Side-chain requirements for a minibinder against a hydrogenase maturation protease

The surface that the binder covers on this hydrogenase maturation protease from Gemmatimonadota is formed mostly by helices, with a short stretch of loop alongside. It mixes nonpolar side chains, chiefly valine and isoleucine, with polar ones such as glutamine and glutamate. All structures and effects on binding described here are computed predictions, and none comes from a laboratory measurement.

The target sequence is: MRVIVAGIGYRNLRDHSVGVMVTDLLESRRWPEGVVVEDLSYGPIAVVQRLEDDPPERRPDRAVFVAAAVRGDRRPGTVTAYRWDAVLPSPELIQGAVCEAVTGVIALDNTLVVAQHFGALPEEVVVVEVEPDNHEAGETLGGVVGEAFEPLCALVTRLALDHSAAGRLPVGPLGGPLPPVNAR

The starting design, a minibinder of 69 residues, is: MSMFERIIQFFVDNADLDKLKETHDRLKVYFAQKKKAPAGDPAKKRNDKRLMKGGLKKLQEAIDKKEAQ

In silico complex, binder last:
């Protein structure tokens, strides 16, 4: 089974760097053959190109995306892990994601929507998102997201290595089903 | 055809006039910011410039066509 762990975020944007910080930490580890960890914070266009560059026999069976995502209905620091149902949103929301993609906006949602629309994602897309508390420039995570960091790395590691762990995750739209899953 | 060009073509074919104008304005700002960025790989920078100019041209042509209808 082939797995890619993809960090999405902006460096030096406090809690919005969390996905990239996870992949920075994890990429230094040894992984079984078929598991790769990458910072994919290139924006959606470059992500699609990166995924399409793999020959079919090397393409992942599972992608695990890690990022901060503002949902507004979760306490800051909440970790939500789910299998994305891959149901594309309305045409208006797809157009918004595409507008963001061509104008250099990096986000979890626009990356997933664009990559799915153009057929670049594997059948199994696992999302691990953190509700951010701080949106300002800076190198450090805020307190609540910082406390979630080690459990977040452990969860992502398990989802990359234990093929059955992803199967136990709830399936849902972007943002995941309720209630939120705590990082442990 | 690059992924950027594919995405611009999809957008031009499907977006309404307000979305075309919004995206054109945002792409102009984004391209201006990229022109100010420190030099990187010259070949990549030339290709990015070509793509951005092409994207702006396609968006403007689509805007003009819809305004003429």
């Amino acid at each position: 089974m082939r797995v890619i762990v993809a960090g999405i975020g902006y460096r030096n944007l406090r809690d919005h760097s969390v996905g990239v910080m996870v992949t920075d930490l994890l990429e230094s580890r040894r992984w079984p053959e078929g598991v790769v960890v990458e910072d994919l914070s290139y924006g959606p266009i470059a992500v699609v190109q990166r995924l399409e560059d793999d020959p079919p026999e090397r393409r992942p069976d599972r992608a695990v995306f890690v990022a901060a995502a503002v949902r507004g209905d979760r306490r800051p620091g909440t970790v939500t892990a789910y299998r994305w149902d891959a149901v594309l949103p309305s045409p208006e929301l797809i157009q918004g994601a595409v507008c963001e993609a061509v104008t250099g906006v990096i986000a979890l949602d626009n990356t997933l929507v664009v990559a799915q629309h153009f057929g670049a994602l594997p059948e199994e897309v696992v999302v691990v998102e953190v509700e951010p508390d701080n949106h300002e420039a800076g190198e450090t995570l805020g307190g609540v997201v910082g406390e979630a960091f080690e459990p977040l790395c452990a969860l992502v590691t398990r989802l990359a290595l234990d093929h059955s762990a992803a199967g136990r995750l709830p399936v849902g739209p972007l943002g995941g089903p309720l209630p939120p899953v705590n990082a442990r | 055809m690059s992924m950027f060009e594919r995405i611009i073509q999809f957008f031009v074919d499907n977006a309404d006039l307000d979305k075309l104008k919004e995206t054109h304005d945002r792409l102009k700002v984004y391209f201006a910011q990229k022109k100010k960025a420190p030099a990187g790989d010259p070949a990549k920078k030339r290709n990015d410039k070509r793509l951005m100019k092409g994207g702006l041209k396609k968006l403007q042509e689509a805007i003009d066509k819809k305004e003429a209808q």

The binder's first helix lies across target residues that include I45, V98, V102 and F118, while its second meets the target's C99, T103 and G104. Each variant is made from and compared with the template, meaning the best design up to that point. All mutations are in the binder.

The first variant combines A15N and Y30S. A15, in a loop, grazes the target's Q95, and Y30, in the second helix, rests on the target's T103 and G104. With both installed, the binder is predicted to perform about as before, so the template stands. N15 has no lasting contact and S30 only brushes T103. The pose shifts, breaking the salt bridge from binder R6 to target E52 but bringing binder F11 onto target V102, so losses and gains may cancel.

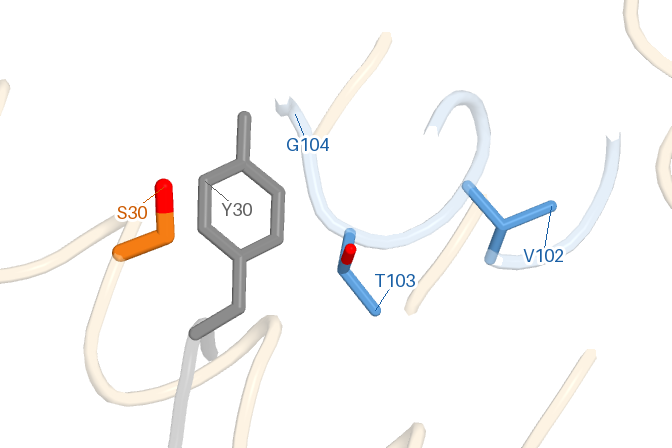
Y30S is shown beside target V102, T103 and G104, with the old side chain in gray, the new one in orange and target residues in blue. Throughout, dashed lines are the polar contacts of just the one model drawn; the text counts only contacts that most of the models share.

The next variant pairs Y30S with R26Q. R26, a turn before Y30, lies against the target's C99 and T103 and hydrogen bonds to the latter. Predicted binding after these mutations is reduced, and they are set aside. The binder cannot be placed reliably, so its new contacts are unknown. Putting smaller polar residues at both positions may leave the second helix too little to hold on with.

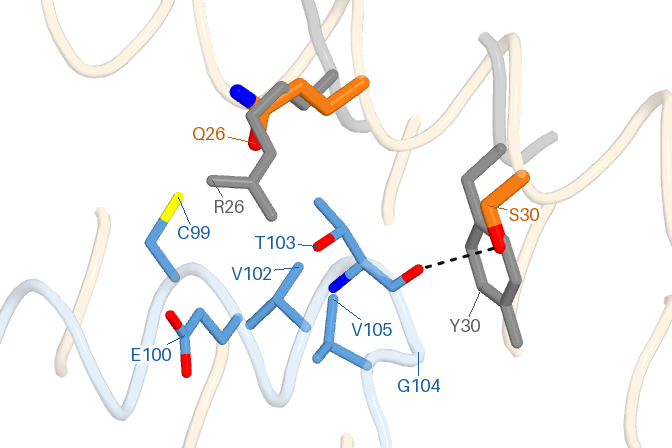
R26Q and Y30S are shown with target C99, E100 and V102 to V105.

I7Q alters a first-helix residue that sits against the target's I45, V98, V102 and F118. Applied to the starting design, it yields a looser binder in the prediction and is dropped. Again no reliable pose emerges. A plausible reason is that an amide gives up its hydrogen bonds to water and finds few replacements among these nonpolar side chains.

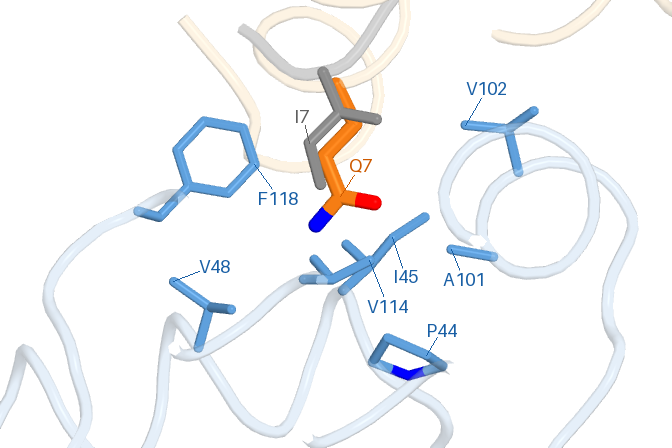
I7Q is shown among target residues including I45, V48, V102 and F118.

F11L and K19L are made together. F11, in the first helix, contacts the target's Q95 and V98, whereas K19, in the second, scarcely reaches Q95. On this prediction, the pair would make binding much stronger, and the variant becomes the template. L11 keeps both contacts, L19 settles on the target's Q95 and C99, and binder F10 also gains Q95. The two leucines probably fit this target helix more closely, although the comparison cannot divide the credit between them.

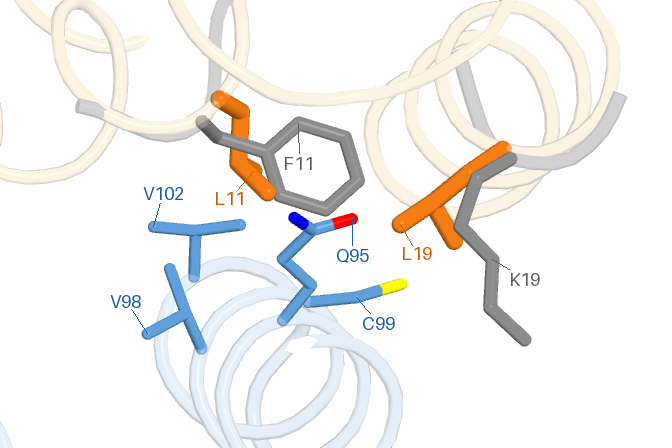
F11L and K19L are shown with target Q95, V98, C99 and V102.

I7A shortens the isoleucine lying on the target's I45, V98, V102 and F118. If it were made, binding would be expected to improve, and it joins the two leucines in the template. A7 touches the same four residues only lightly, and binder F4 loses target I45, so the contacts do not explain the gain. The site may be cramped, favoring a residue that is small as well as nonpolar.

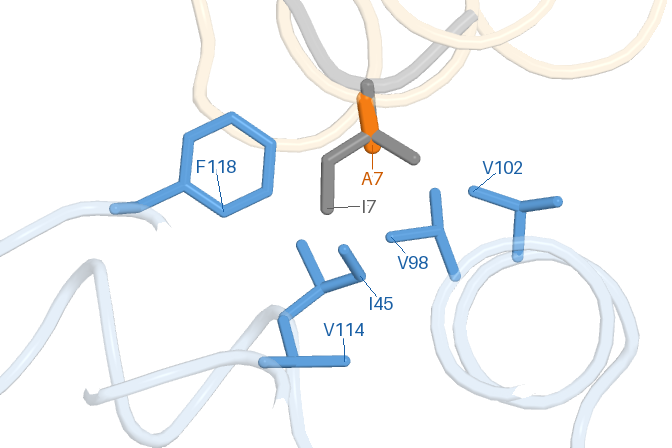
I7A is shown facing target I45, V98, V102, V114 and F118.

The following variant carries N14I and L27P. N14, in the first helix, skims the target's Q95, and L27, in the second, skims the target's V102 and T103. With these installed, the binder is predicted to be far inferior, and neither is kept. The pose moves, with I14 on the target's P91 and I94, P27 making no stable contact, and binder L19 leaving target C99. Proline lacks the backbone amide hydrogen that a helix relies on and may distort this one, but its effect is not separated from that of N14I.

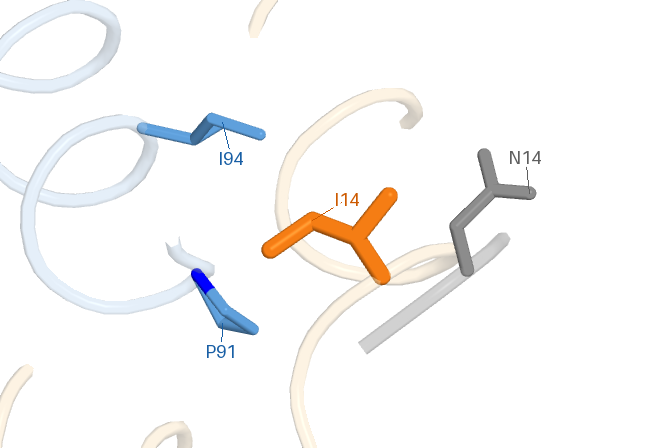
N14I is shown near target P91 and I94, with the old binder laid onto the new pose.

A7G removes the methyl group that lightly meets the target's I45, V98, V102 and F118, and the accompanying A37E changes a loop residue with no regular target contact. Computed binding afterwards is essentially unchanged, and the template is retained. G7 stays faintly in touch with all but I45, while E37 remains unengaged. Position 7 therefore seems to need very little side chain.

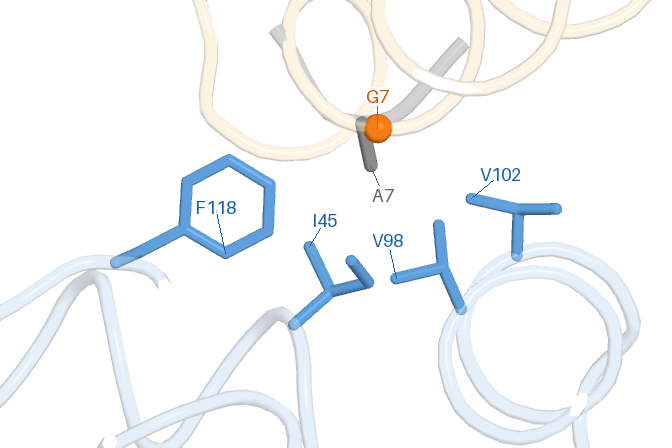
A7G is shown with target I45, V98, V102 and F118.

D13E and A32E affect residues of the first and second helices, neither in steady contact with the target. They yield a binder modelled as equivalent to the template and are not adopted. Neither glutamate finds a partner on the target, which probably accounts for the result.

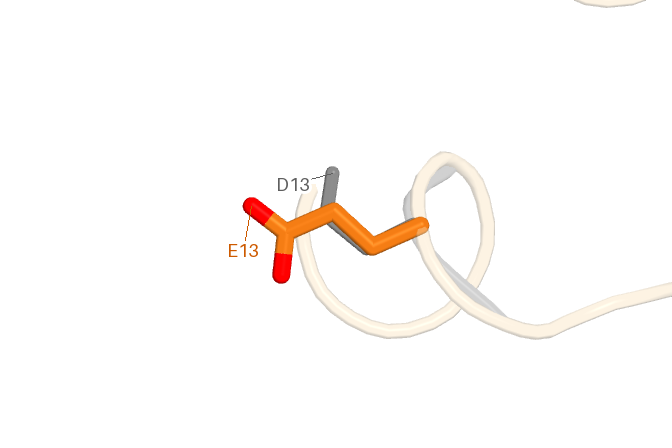
D13E is shown with no target residue close enough to be drawn.

M3V replaces a methionine near the start of the first helix that leans on the target's I45, V48 and F118. On this prediction, it would make binding no different, and M3 stays. V3 contacts the target's I45, V48 and Q49, while target F118 gains closer contact with binder A7 and loses binder F10. A shorter nonpolar residue apparently serves equally well here.

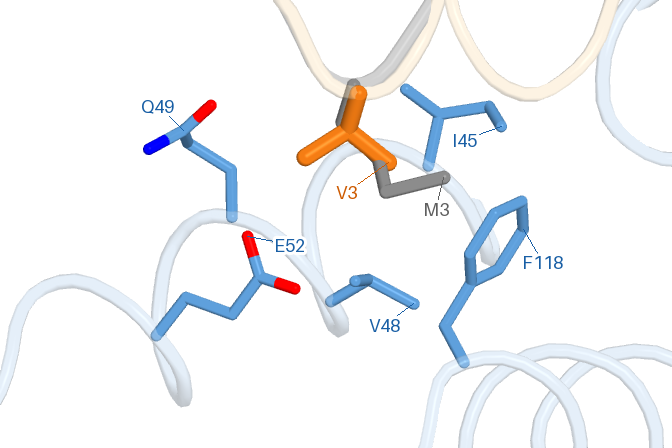
M3V is shown beside target I45, V48, Q49, E52 and F118.

A7G is next combined with N47Q. A7 makes its light contacts around the target's V98 and F118, and N47, in the third helix, has none that persist. If both mutations were made, predicted binding would be largely untouched, so the template holds. G7 again loses target I45 and Q47 engages nothing, consistent with a tolerance for either small residue at position 7.

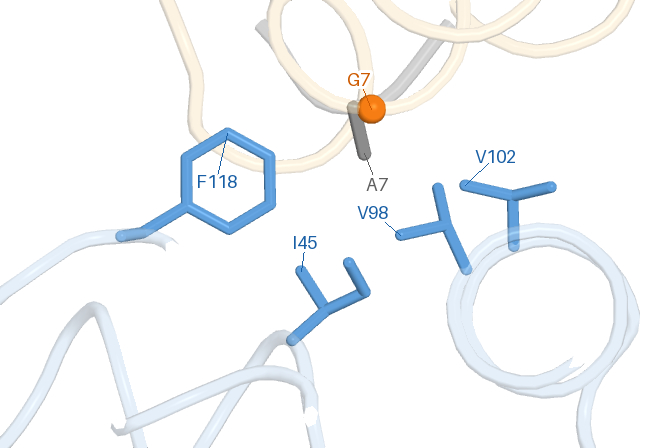
A7G in this variant is shown against target I45, V98, V102 and F118.

R26L and Y30F change the arginine that contacts target C99 and hydrogen bonds to target T103, and the tyrosine that covers target T103 and G104. With the pair installed, the binder is expected to prove equivalent, and the template is unaltered. L26 rests on T103 without a hydrogen bond, and F30 keeps the tyrosine's contacts. Set beside R26Q with Y30S, albeit on a different template, this suggests that covering T103 matters more than hydrogen bonding to it.

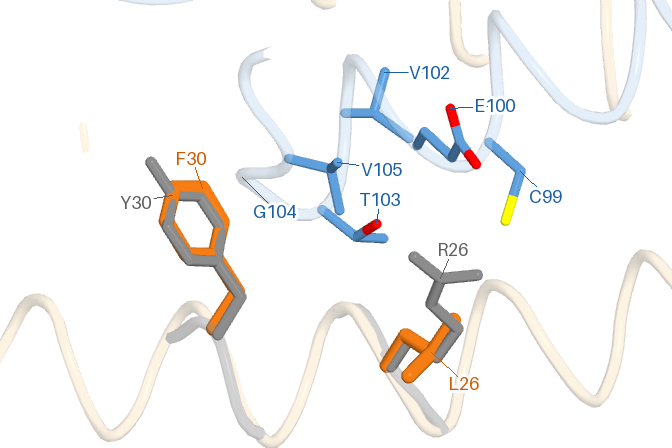
R26L and Y30F are shown with target C99, E100 and V102 to V105.

D48E and R50K exchange third-helix residues that have no sustained contact with the target. Modelled binding after the exchange is about the same, and it is not carried forward. Both new residues preserve their charge and stay clear of the interface, which is the likely explanation.

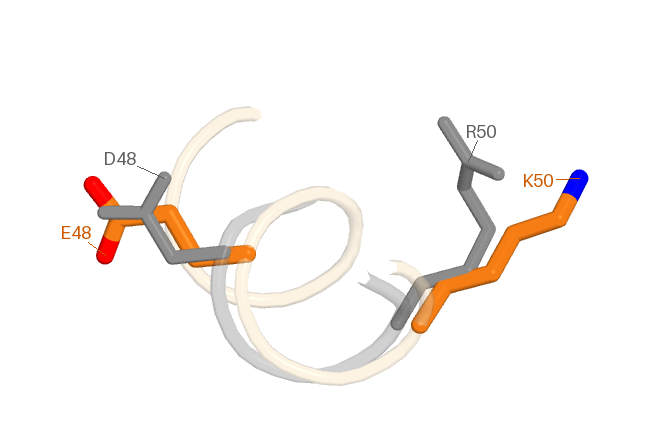
D48E and R50K are shown without target residues, none being near enough to draw.

F10H replaces a first-helix ring that spans the target's I94, Q95, V98, H117 and F118. It yields a binder predicted to match the template, which keeps F10. H10 lies against V98 and H117 and hydrogen bonds to the latter, while binder N14 closes on target Q95. These gains may offset the lost nonpolar contact.

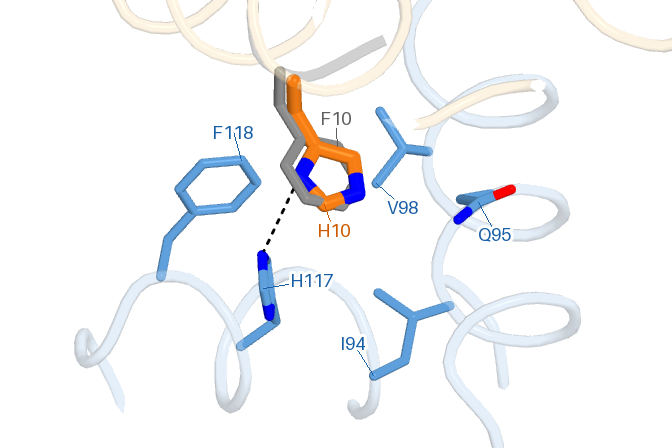
F10H is shown among target I94, Q95, V98, H117 and F118.

L11Y puts an aromatic ring in place of the leucine on the target's Q95 and V98. On this prediction, it would make binding much weaker, and L11 remains. Y11 keeps both contacts and extends to the target's C99, which binder L19 then loses. The larger side chain probably crowds L19, and its hydroxyl may be costly to bury.

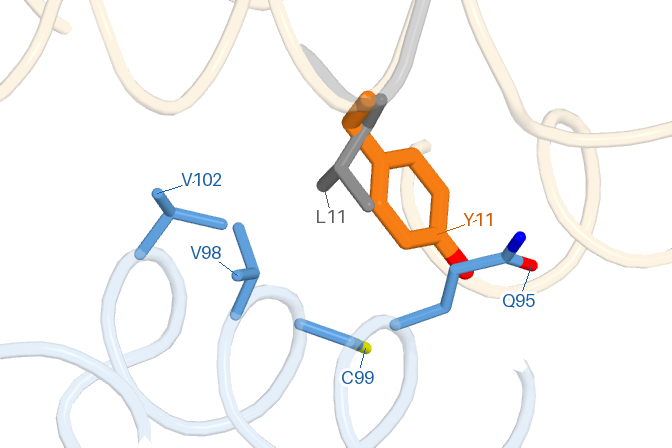
L11Y is shown with target Q95, V98, C99 and V102.

L11F restores the original residue at that position over the target's Q95 and V98, while A15N changes the loop alanine that grazes Q95. If both were made, binding would be compromised according to the prediction, so neither is adopted. F11 contacts the target's V98 and C99, and N15 has no stable partner. Binder F10 loses target F118, and binder L19 again loses C99. The parallel with tyrosine points to crowding by the ring, though a contribution from A15N cannot be excluded.

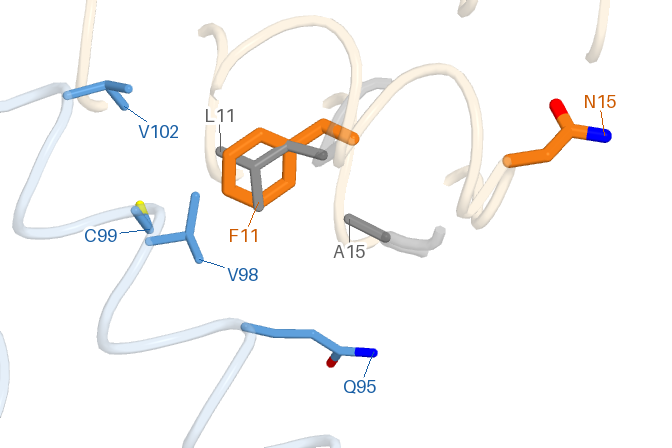
L11F and A15N are shown with target Q95, V98, C99 and V102.

F10N substitutes a small amide for the ring that meets the target's I94, Q95, V98, H117 and F118. With it installed, the binder is computed to be on a par with the template, which is retained. N10 hydrogen bonds to Q95 and H117 and still touches F118, and binder N14 again moves against Q95. As with histidine, polar contacts appear able to stand in for nonpolar ones.

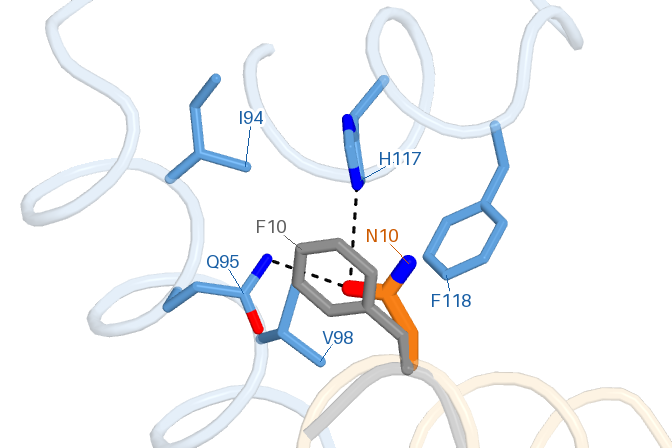
F10N is shown among target I94, Q95, V98, H117 and F118.

The best design overall carries I7A, F11L and K19L, and is predicted to bind far better than the starting design. Its sequence is: MSMFERAIQFLVDNADLDLLKETHDRLKVYFAQKKKAPAGDPAKKRNDKRLMKGGLKKLQEAIDKKEAQ

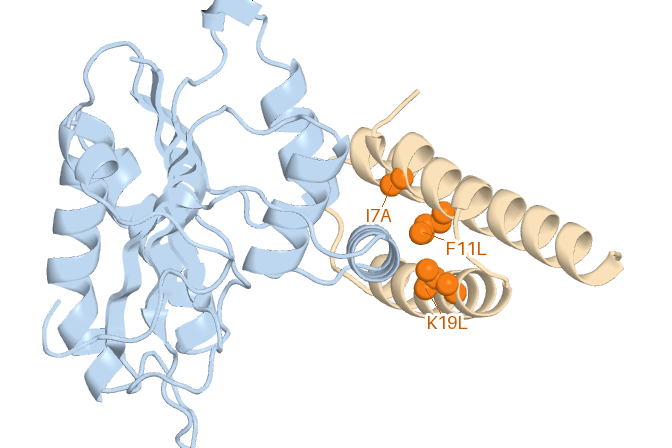
The whole final complex is shown with the target in pale blue, the binder in pale orange and the side chains that differ from the start as orange spheres.

The predictions favor a binder whose first two helices fit closely around the target's Q95, V98, C99 and V102 without crowding. The clearest preferences are for leucines together at binder positions 11 and 19, and for a very small residue at position 7, where alanine and glycine fare alike. Position 10 accepts either a phenylalanine with broad contacts or a polar residue that hydrogen bonds to target H117. Position 3 takes methionine or valine against target I45 and V48, and positions 26 and 30 appear to want side chains large enough to cover target T103 and G104.

The modelled interface also includes binder F4 and I8 on target V102, binder T23 on target C99, and the salt bridge from binder R6 to target E52, although none of these was varied. Mutations away from the interface make little predicted difference. The predictions argue against aromatic rings at binder position 11, especially tyrosine, and against glutamine or isoleucine at position 7. On the less direct evidence of paired mutations, they also disfavor proline within the second helix and smaller polar residues at both 26 and 30.